# Mutating a minibinder against a DUF1036 protein

The starting design is a 90-residue, four-helix minibinder set against a DUF1036 domain-containing protein from Nakamurella sp. PAMC28650.

Target sequence: MPMQLCFQNNYSSPLSVAVMWWNPDGCGDYGNWGTRGWWNLNPGETVHTDVWTANRYFYFYAEAWDGGVWSGPYGAQVPYESFDSCAGIGSTADHVVGMREVDAGWWFWSYATYTVGLS

Starting binder: DEELAELKKLDPKKLFKIADKYEAKLKPDSKDWKKAFDEMEQDVLKLAKKEGVSVKKVRKVFKKWLKNFKKYVAAAKKEKKRKKKRKKKQ

Structure prediction before any mutation:
């Protein structure tokens, strides 16, 4: 079943999140992967994003005001400002981050918001 | 979640076979996604009857899933609109 991506700030500092997800409807001309950000969360906040995916995998990057980073090996161009784009749309003006892969699993029979807890 | 727990009593191998049958048709841009969803429901209800799992509770799970799937379809339509905006700005 498709799921709504959610993020919860279980960390001690405000943080910002960017996502990369399978989005052929929005990004079919650019390799099918969407990128969007930023969701800003104070400690203890949860956001229910407008991102929905039926894919087993999605990716995120987060950075906190105090220097904490949630990253991985999957490169993605993300502007510093709020954005809605596709991974295949290249920009030399944007910075590149390493995104972390989330294996949300193949849970076909669950109605799910999928929440990533950031701590 | 009592209803979802009842569904999970079904043989998972048989559930995955049903899911695989409909995976390609359950795309949000398919004109036939609702038909495929309803057919998948009927296959799972037949399995529930055969395995002695509550058909009533399984129907309630499918009602919740349909509401969620409609939200996904709506989100997919918004993504297509964003795609059109990107093409106009290029």
């Amino acid at each position: 079943m498709p799921m709504q991506l959610c993020f919860q700030n279980n960390y001690s500092s405000p943080l910002s999140v960017a996502v990369m997800w399978w989005n052929p409807d929005g990004c079919g001309d650019y390799g099918n992967w969407g990128t969007r950000g930023w969701w800003n969360l104070n400690p203890g906040e949860t956001v229910h994003t407008d991102v929905w995916t039926a894919n087993r995998y999605f990716y995120f990057y987060a950075e906190a005001w105090d220097g904490g980073v949630w990253s991985g090996p999957y490169g993605a161009q993300v502007p510093y400002e709020s954005f809605d784009s596709c991974a295949g749309i290249g920009s030399t003006a944007d910075h590149v981050v390493g995104m972390r892969e989330v294996d949300a699993g193949w849970w076909f029979w669950s109605y799910a918001t999928y929440t990533v807890g950031l701590s | 979640d009592e209803e979802l727990a009842e569904l999970k009593k079904l043989d998972p191998k048989k559930l995955f076979k049903i899911a695989d049958k409909y995976e390609a048709k359950l795309k949000p841009d398919s004109k036939d996604w609702k038909k495929a969803f309803d057919e998948m429901e009927q296959d799972v209800l037949k399995l529930a009857k055969k395995e002695g799992v509550s058909v009533k509770k399984v129907r309630k799970v499918f009602k919740k899933w349909l509401k969620n799937f409609k939200k996904y379809v709506a989100a997919a339509k918004k993504e297509k609109k964003r795609k059109k905006k990107r093409k106009k700005k290029q």

The binder's first two helices rest on a target loop rich in aromatic residues, including Trp106, Phe108 and Trp109. Its long fourth helix runs from that loop past target Pro2 and Trp52 to a polar region around Asp25, Arg36 and Asp84.

All structures and binding effects here come from computer predictions, not measurements. Each round mutates the baseline, the best binder so far, and mutations carry forward only if they improve on it.

## Round 1: phenylalanine 16 to arginine, aspartate 29 to serine

Q: Binder Phe16 lies against target Trp106, and binder Asp29 sits near target Asp25. What does replacing both do?

A: Predicted affinity rises, and both mutations enter the baseline. Arg16 keeps the tryptophan contact, while Ser29 only grazes the target's aspartate. Relief of repulsion between two negative charges may contribute.

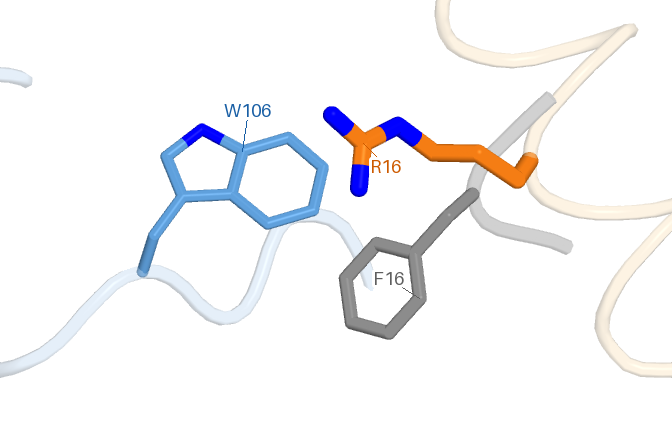
Phenylalanine 16 to arginine beside target Trp106, with the old side chain gray, the new one orange and the target's residues blue. Throughout, dashed lines are the polar contacts of just the one model drawn; the text follows the consensus of the predictions, so the two can differ.

## Round 2: tyrosine 72 to leucine, lysine 83 to glutamate

Q: On binder helix 4, Tyr72 touches target Pro2, Trp52 and Ala54, and Lys83 meets target Gly26. How does this pair fare?

A: Predicted affinity falls steeply. The binder cannot be placed reliably, so its new contacts are unknown. Losing the aromatic ring or adding negative charge near an acidic region could each be responsible.

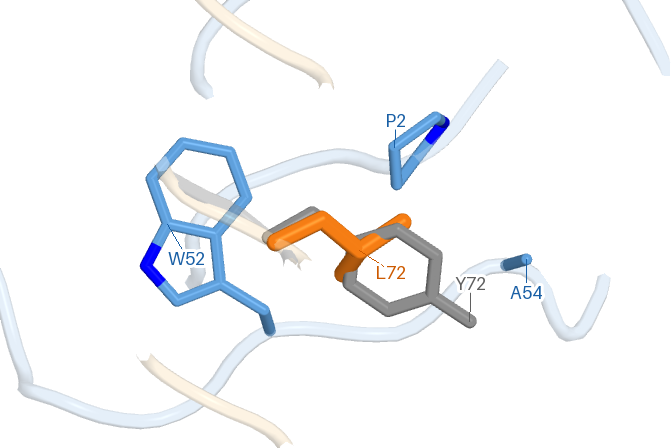
Tyrosine 72 to leucine, overlaid on the earlier pose, with target Pro2, Trp52 and Ala54.

## Round 3: alanine 76 to serine, glutamate 79 to aspartate

Q: Also on helix 4, Ala76 brushes target Asp25, while Glu79 touches it, hydrogen-bonds to target Asn23 and forms a salt bridge with target Arg36. What follows?

A: The pair lowers predicted affinity. Ser76 hydrogen-bonds to target Asp25; the shorter Asp79 keeps both polar links but stops packing there. Binder Arg16 also loses target Trp106. Lost packing may outweigh the added bond.

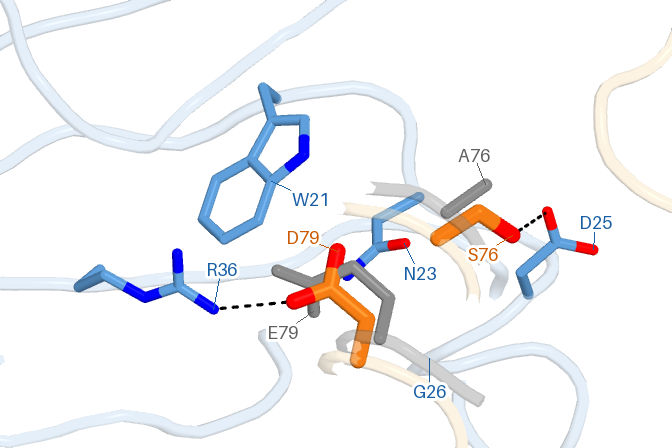
Glutamate 79 to aspartate and alanine 76 to serine, with target Trp21, Asn23, Asp25, Gly26 and Arg36.

## Round 4: tryptophan 65 to phenylalanine, lysine 87 to arginine

Q: Binder Trp65, on helix 4, contacts target Met1, Trp109 and Tyr111, and binder Lys87 pairs with target Asp29. Do these conservative swaps matter?

A: Predicted affinity rises, making this the baseline. Phe65 keeps those partners and adds target Ser110, while Arg87 hardly reaches the aspartate. Binder Leu15 gains a backbone hydrogen bond to target Trp109, and binder Ile18 packs there too. The smaller ring may let helix 2 settle closer.

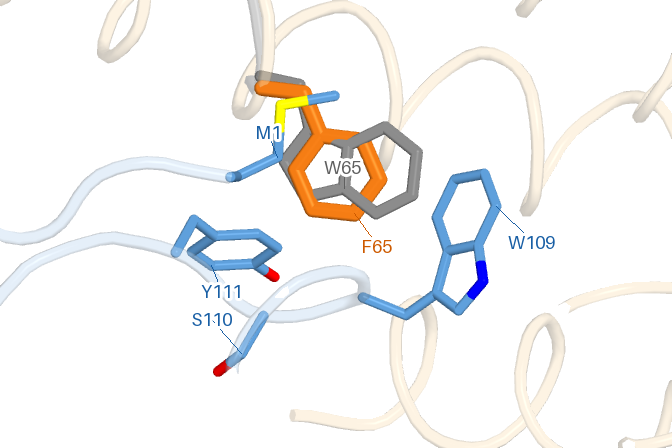
Tryptophan 65 to phenylalanine, with target Met1, Trp109, Ser110 and Tyr111.

## Round 5: leucine 7 to phenylalanine, phenylalanine 65 to tryptophan

Q: Binder Leu7, on helix 1, shares target Trp109 with Phe65, which also meets target Met1, Ser110 and Tyr111. What if both grow?

A: Predicted affinity falls. Phe7 still touches target Trp109, but Trp65 loses target Ser110 and Tyr111, and the Leu15 bond and Ile18 contact from round 4 disappear. Crowding is a plausible cause.

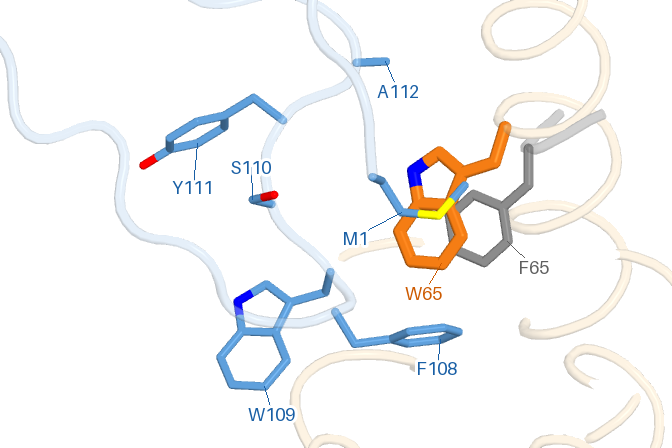
Phenylalanine 65 to tryptophan, with target Met1 and Phe108 through Ala112.

## Round 6: arginine 16 to isoleucine, serine 29 to histidine

Q: Binder Arg16 leans on target Trp106 from helix 2, and Ser29 skims target Asp25 from a loop. What comes of changing them?

A: There is a fall in predicted affinity. His29 hydrogen-bonds to the aspartate, but neither Ile16 nor binder Ala19 now packs against target Trp106. The new bond may not repay a looser hold on the aromatic loop.

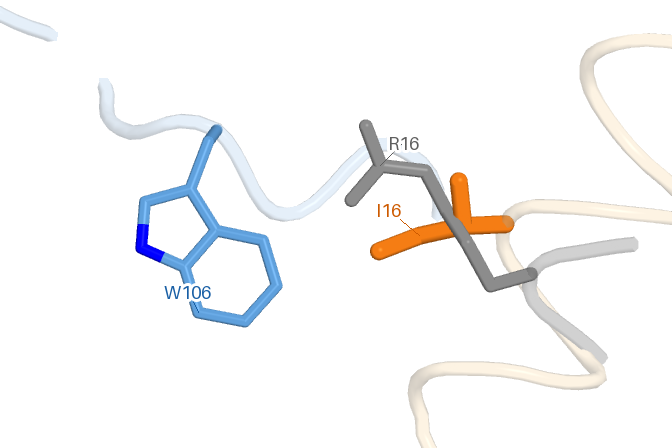
Arginine 16 to isoleucine beside target Trp106.

## Round 7: leucine 7 to methionine, tyrosine 72 to histidine

Q: Binder Leu7 touches target Trp109, and Tyr72 spans target Pro2, Trp52 and Ala54. How do a flexible chain and a smaller ring compare?

A: Predicted affinity drops sharply. His72 loses target Ala54, while binder Met7 and Leu15 shift from target Trp109 to Phe108. Histidine may fill tyrosine's space poorly, though this round cannot separate the mutations.

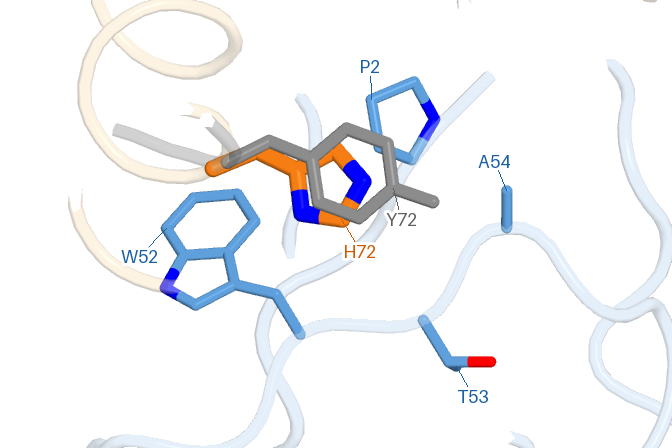
Tyrosine 72 to histidine, with target Pro2, Trp52, Thr53 and Ala54.

## Round 8: lysine 78 to alanine

Q: Binder Lys78, on helix 4, has no lasting contact with the target. What does trimming it do?

A: Predicted affinity is about level, so the baseline stands. Ala78 finds no partner either, suggesting that this side chain contributes little to the interface.

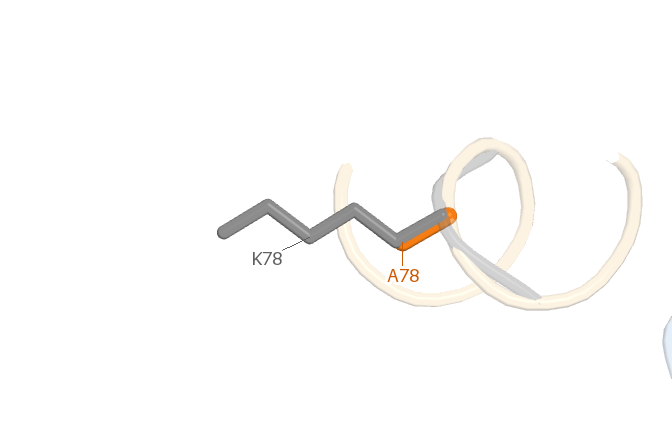
Lysine 78 to alanine, with no target residue near enough to draw.

## Round 9: serine 29 to aspartate

Q: Binder Ser29 makes only glancing contact with target Asp25. What happens when the original aspartate returns?

A: Predicted affinity falls. Two negative charges are neighbours again, and binder Leu15 loses its hydrogen bond to target Trp109. This single mutation supports the idea that removing repulsion helps in round 1.

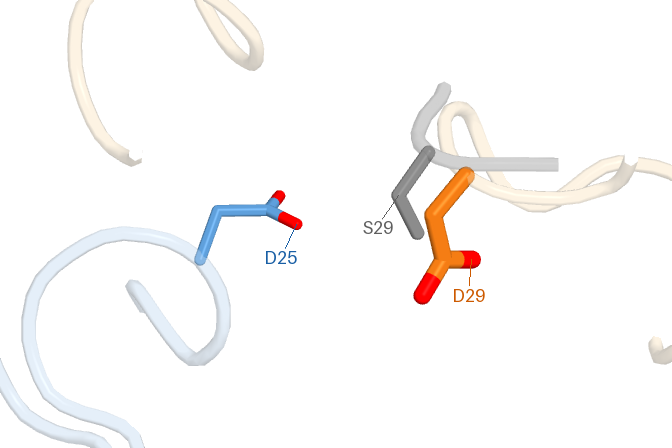
Serine 29 to aspartate beside target Asp25.

## Round 10: asparagine 68 to aspartate

Q: Binder Asn68, on helix 4, rests against target Trp52 and Ala112. What does exchanging its amide for a carboxylate do?

A: Predicted affinity rises sharply, and Asp68 joins the baseline. It leaves the tryptophan, stays against target Ala112 and hydrogen-bonds to that residue's backbone. A carboxylate is a strong acceptor for a backbone NH, which probably explains the gain.

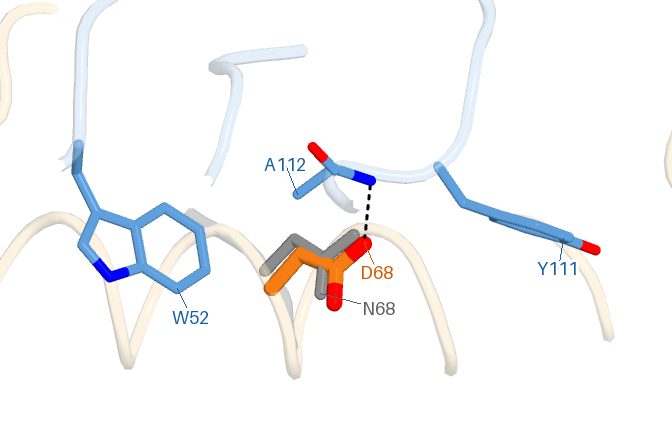
Asparagine 68 to aspartate, with target Trp52, Tyr111 and Ala112.

## Round 11: leucine 7 to methionine

Q: Binder Leu7 still lies on target Trp109. How does methionine fare on its own?

A: Little changes in predicted affinity, and leucine stays. Met7, also hydrophobic, keeps the same contact. This points toward His72 as the trouble in round 7, although the baseline has since changed.

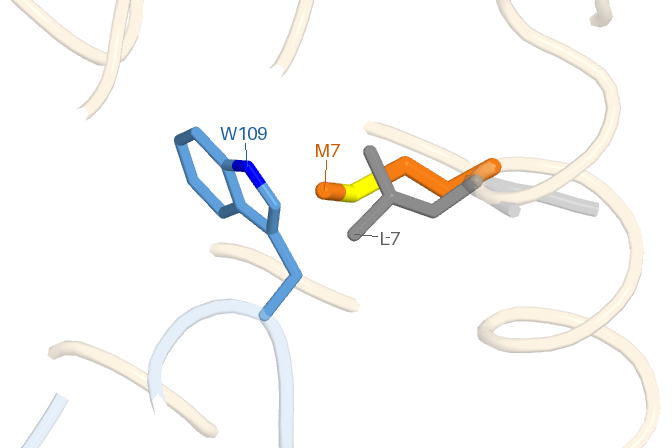
Leucine 7 to methionine beside target Trp109.

## Round 12: leucine 15 to alanine, phenylalanine 65 to tyrosine

Q: Binder Leu15 holds target Trp109 by packing and a backbone hydrogen bond, and Phe65 touches target Met1, Trp109, Ser110 and Tyr111. What if one shrinks and the other gains a hydroxyl?

A: A large fall in predicted affinity follows. Ala15 still touches the tryptophan but loses the bond. Tyr65 hydrogen-bonds to the backbone of target Phe108 while giving up Trp109 and Ser110. Either mutation could spoil the hydrophobic fit.

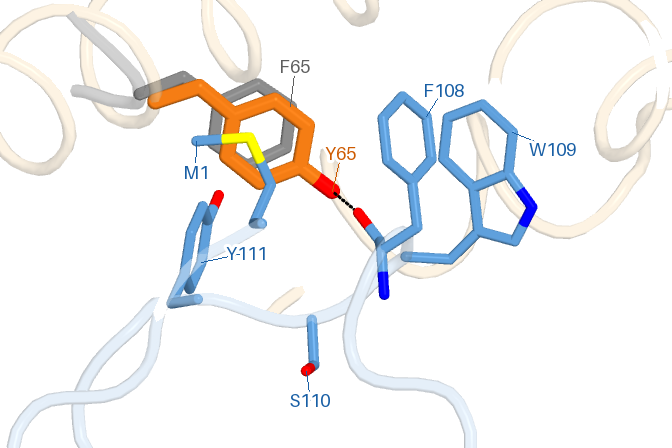
Phenylalanine 65 to tyrosine, with target Met1 and Phe108 through Tyr111.

## Round 13: alanine 75 to leucine

Q: Binder Ala75, on helix 4, sits against target Trp52. Does more bulk make a difference?

A: Predicted affinity holds roughly steady, so alanine remains. Leu75 reaches target Asp50 as well as Trp52, but binder Arg82 loses its salt bridge to that aspartate. Gain and loss may cancel.

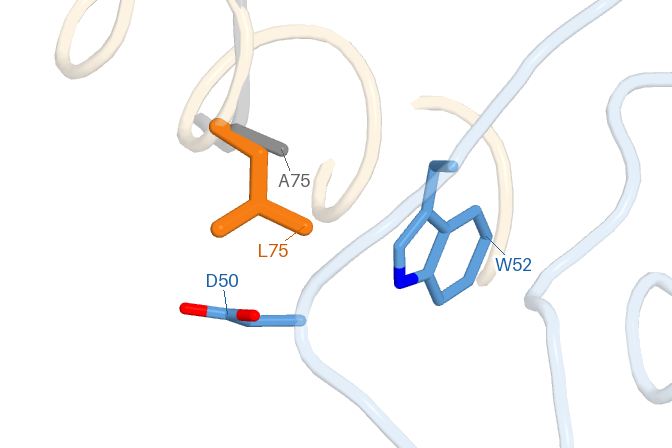
Alanine 75 to leucine, with target Asp50 and Trp52.

## Round 14: leucine 15 to phenylalanine

Q: From helix 2, binder Leu15 packs against and hydrogen-bonds to target Trp109. What does an aromatic ring do here?

A: It lowers predicted affinity. Phe15 touches target Phe108 and Trp109, but the backbone bond goes, as does binder Ile18's contact with the tryptophan. The ring seems too bulky to preserve that arrangement.

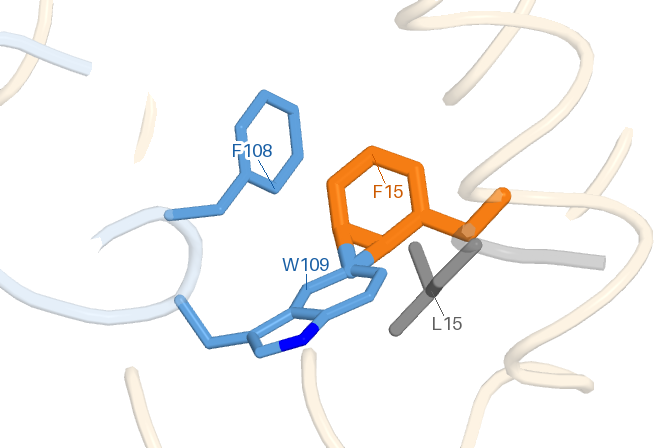
Leucine 15 to phenylalanine, with target Phe108 and Trp109.

## Round 15: aspartate 68 to isoleucine

Q: Binder Asp68 hydrogen-bonds to the backbone of target Ala112. How does a hydrophobic side chain compare?

A: Predicted affinity falls a long way. Ile68 contacts target Pro2, Tyr111 and Ala112, but its side chain cannot hydrogen-bond. As in round 10, the polar link appears to be worth more than extra packing.

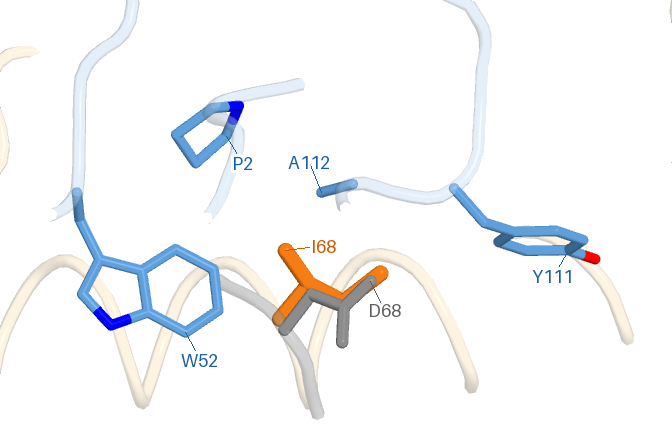
Aspartate 68 to isoleucine, with target Pro2, Trp52, Tyr111 and Ala112.

## Round 16: glutamate 3 to glycine, leucine 26 to proline

Q: Binder Glu3, on helix 1, grazes target Tyr111, and binder Leu26, in a loop, brushes target Met1 and Phe108. What is the effect of mutating both?

A: Predicted affinity plunges. Gly3 has no stable partner, Pro26 just reaches target Trp22, and binder Leu15 loses its backbone bond. The light original contacts explain little; glycine's flexibility or proline's rigidity may disturb the binder's shape.

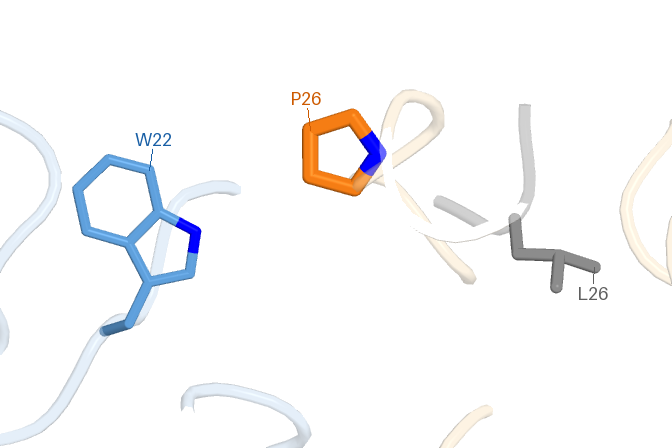
Leucine 26 to proline near target Trp22, with the old binder overlaid on the new pose.

## Round 17: leucine 15 to valine

Q: Binder Leu15 engages target Trp109 through packing and its backbone bond. What about a shorter, beta-branched residue?

A: With valine, predicted affinity falls. Val15 touches target Phe108 instead, and binder Ile18 and Ala19 also lose target Trp109. Valine probably lacks leucine's reach, and it generally suits helices less well.

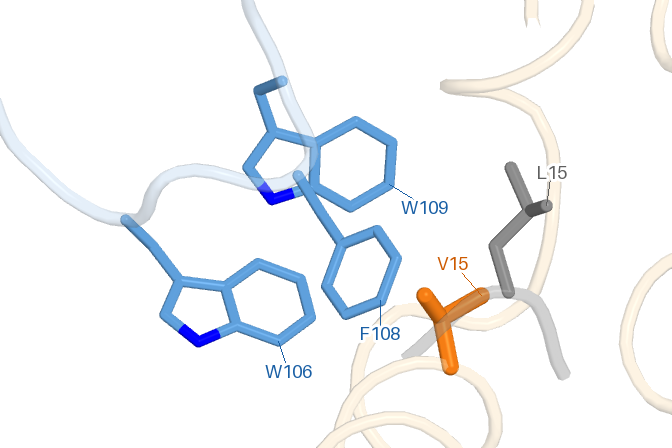
Leucine 15 to valine, with target Trp106, Phe108 and Trp109.

## Round 18: methionine 40 to tyrosine, glutamate 79 to aspartate

Q: Binder Met40, on helix 3, contacts target Met1, Phe108 and Trp109, while Glu79 engages target Asn23, Asp25 and Arg36. How does the design respond?

A: Predicted affinity falls heavily. Tyr40 retains only target Met1, Asp79 loses target Asp25, and binder Leu7 and Leu15 come off target Trp109. Tyrosine may pry that cluster open, but Asp79, also present in round 3, could share the blame.

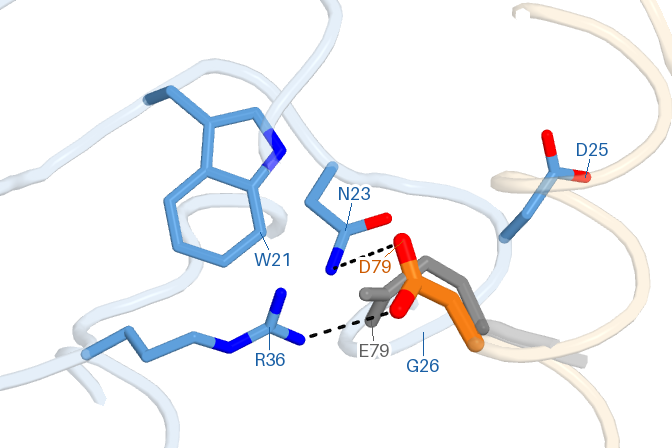
Glutamate 79 to aspartate, with target Trp21, Asn23, Asp25, Gly26 and Arg36.

## The final design and what the target wants

The best design is that of round 10, with predicted affinity far above the start and a confidently modelled interface. It carries phenylalanine 16 to arginine, aspartate 29 to serine, tryptophan 65 to phenylalanine, asparagine 68 to aspartate and lysine 87 to arginine.

Final binder: DEELAELKKLDPKKLRKIADKYEAKLKPSSKDWKKAFDEMEQDVLKLAKKEGVSVKKVRKVFKKFLKDFKKYVAAAKKEKKRKKKRRKKQ

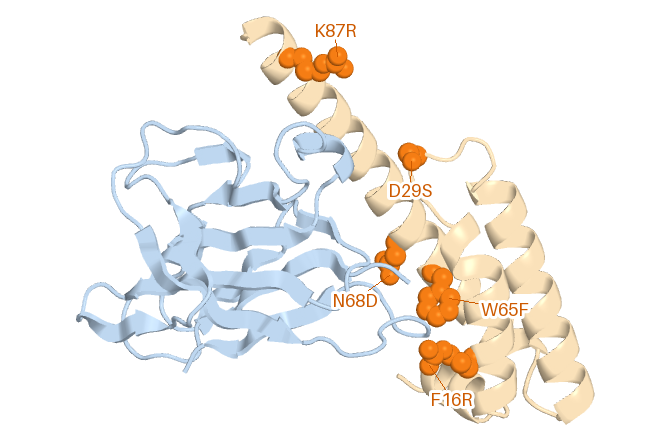
The final complex, with the target pale blue, the binder pale orange and side chains that differ from the start as orange spheres.

The predictions favor a closely fitted hydrophobic pocket around target Trp109, lined by binder residues including Leu7, Leu15, Ile18, Met40 and Phe65. Position 15 prefers leucine to either phenylalanine or valine, whereas position 7 also accepts methionine. Support for Phe65 and Met40 comes only from paired mutations.

Along binder helix 4, the clearest preference is for aspartate at 68, bonded to the backbone of target Ala112. Paired mutations also suggest keeping binder Tyr72 against target Pro2 and Trp52, and binder Glu79 within reach of target Asn23 and Arg36. Beyond them, binder Arg82, Arg86 and Arg87 form modelled salt bridges with target aspartates.

The predictions argue against a negative charge at binder position 29, extra bulk around target Trp109, and the combination of glycine at 3 with proline at 26. Added contacts tend not to pay when they cost the backbone hydrogen bonds involving target Trp109 or Ala112.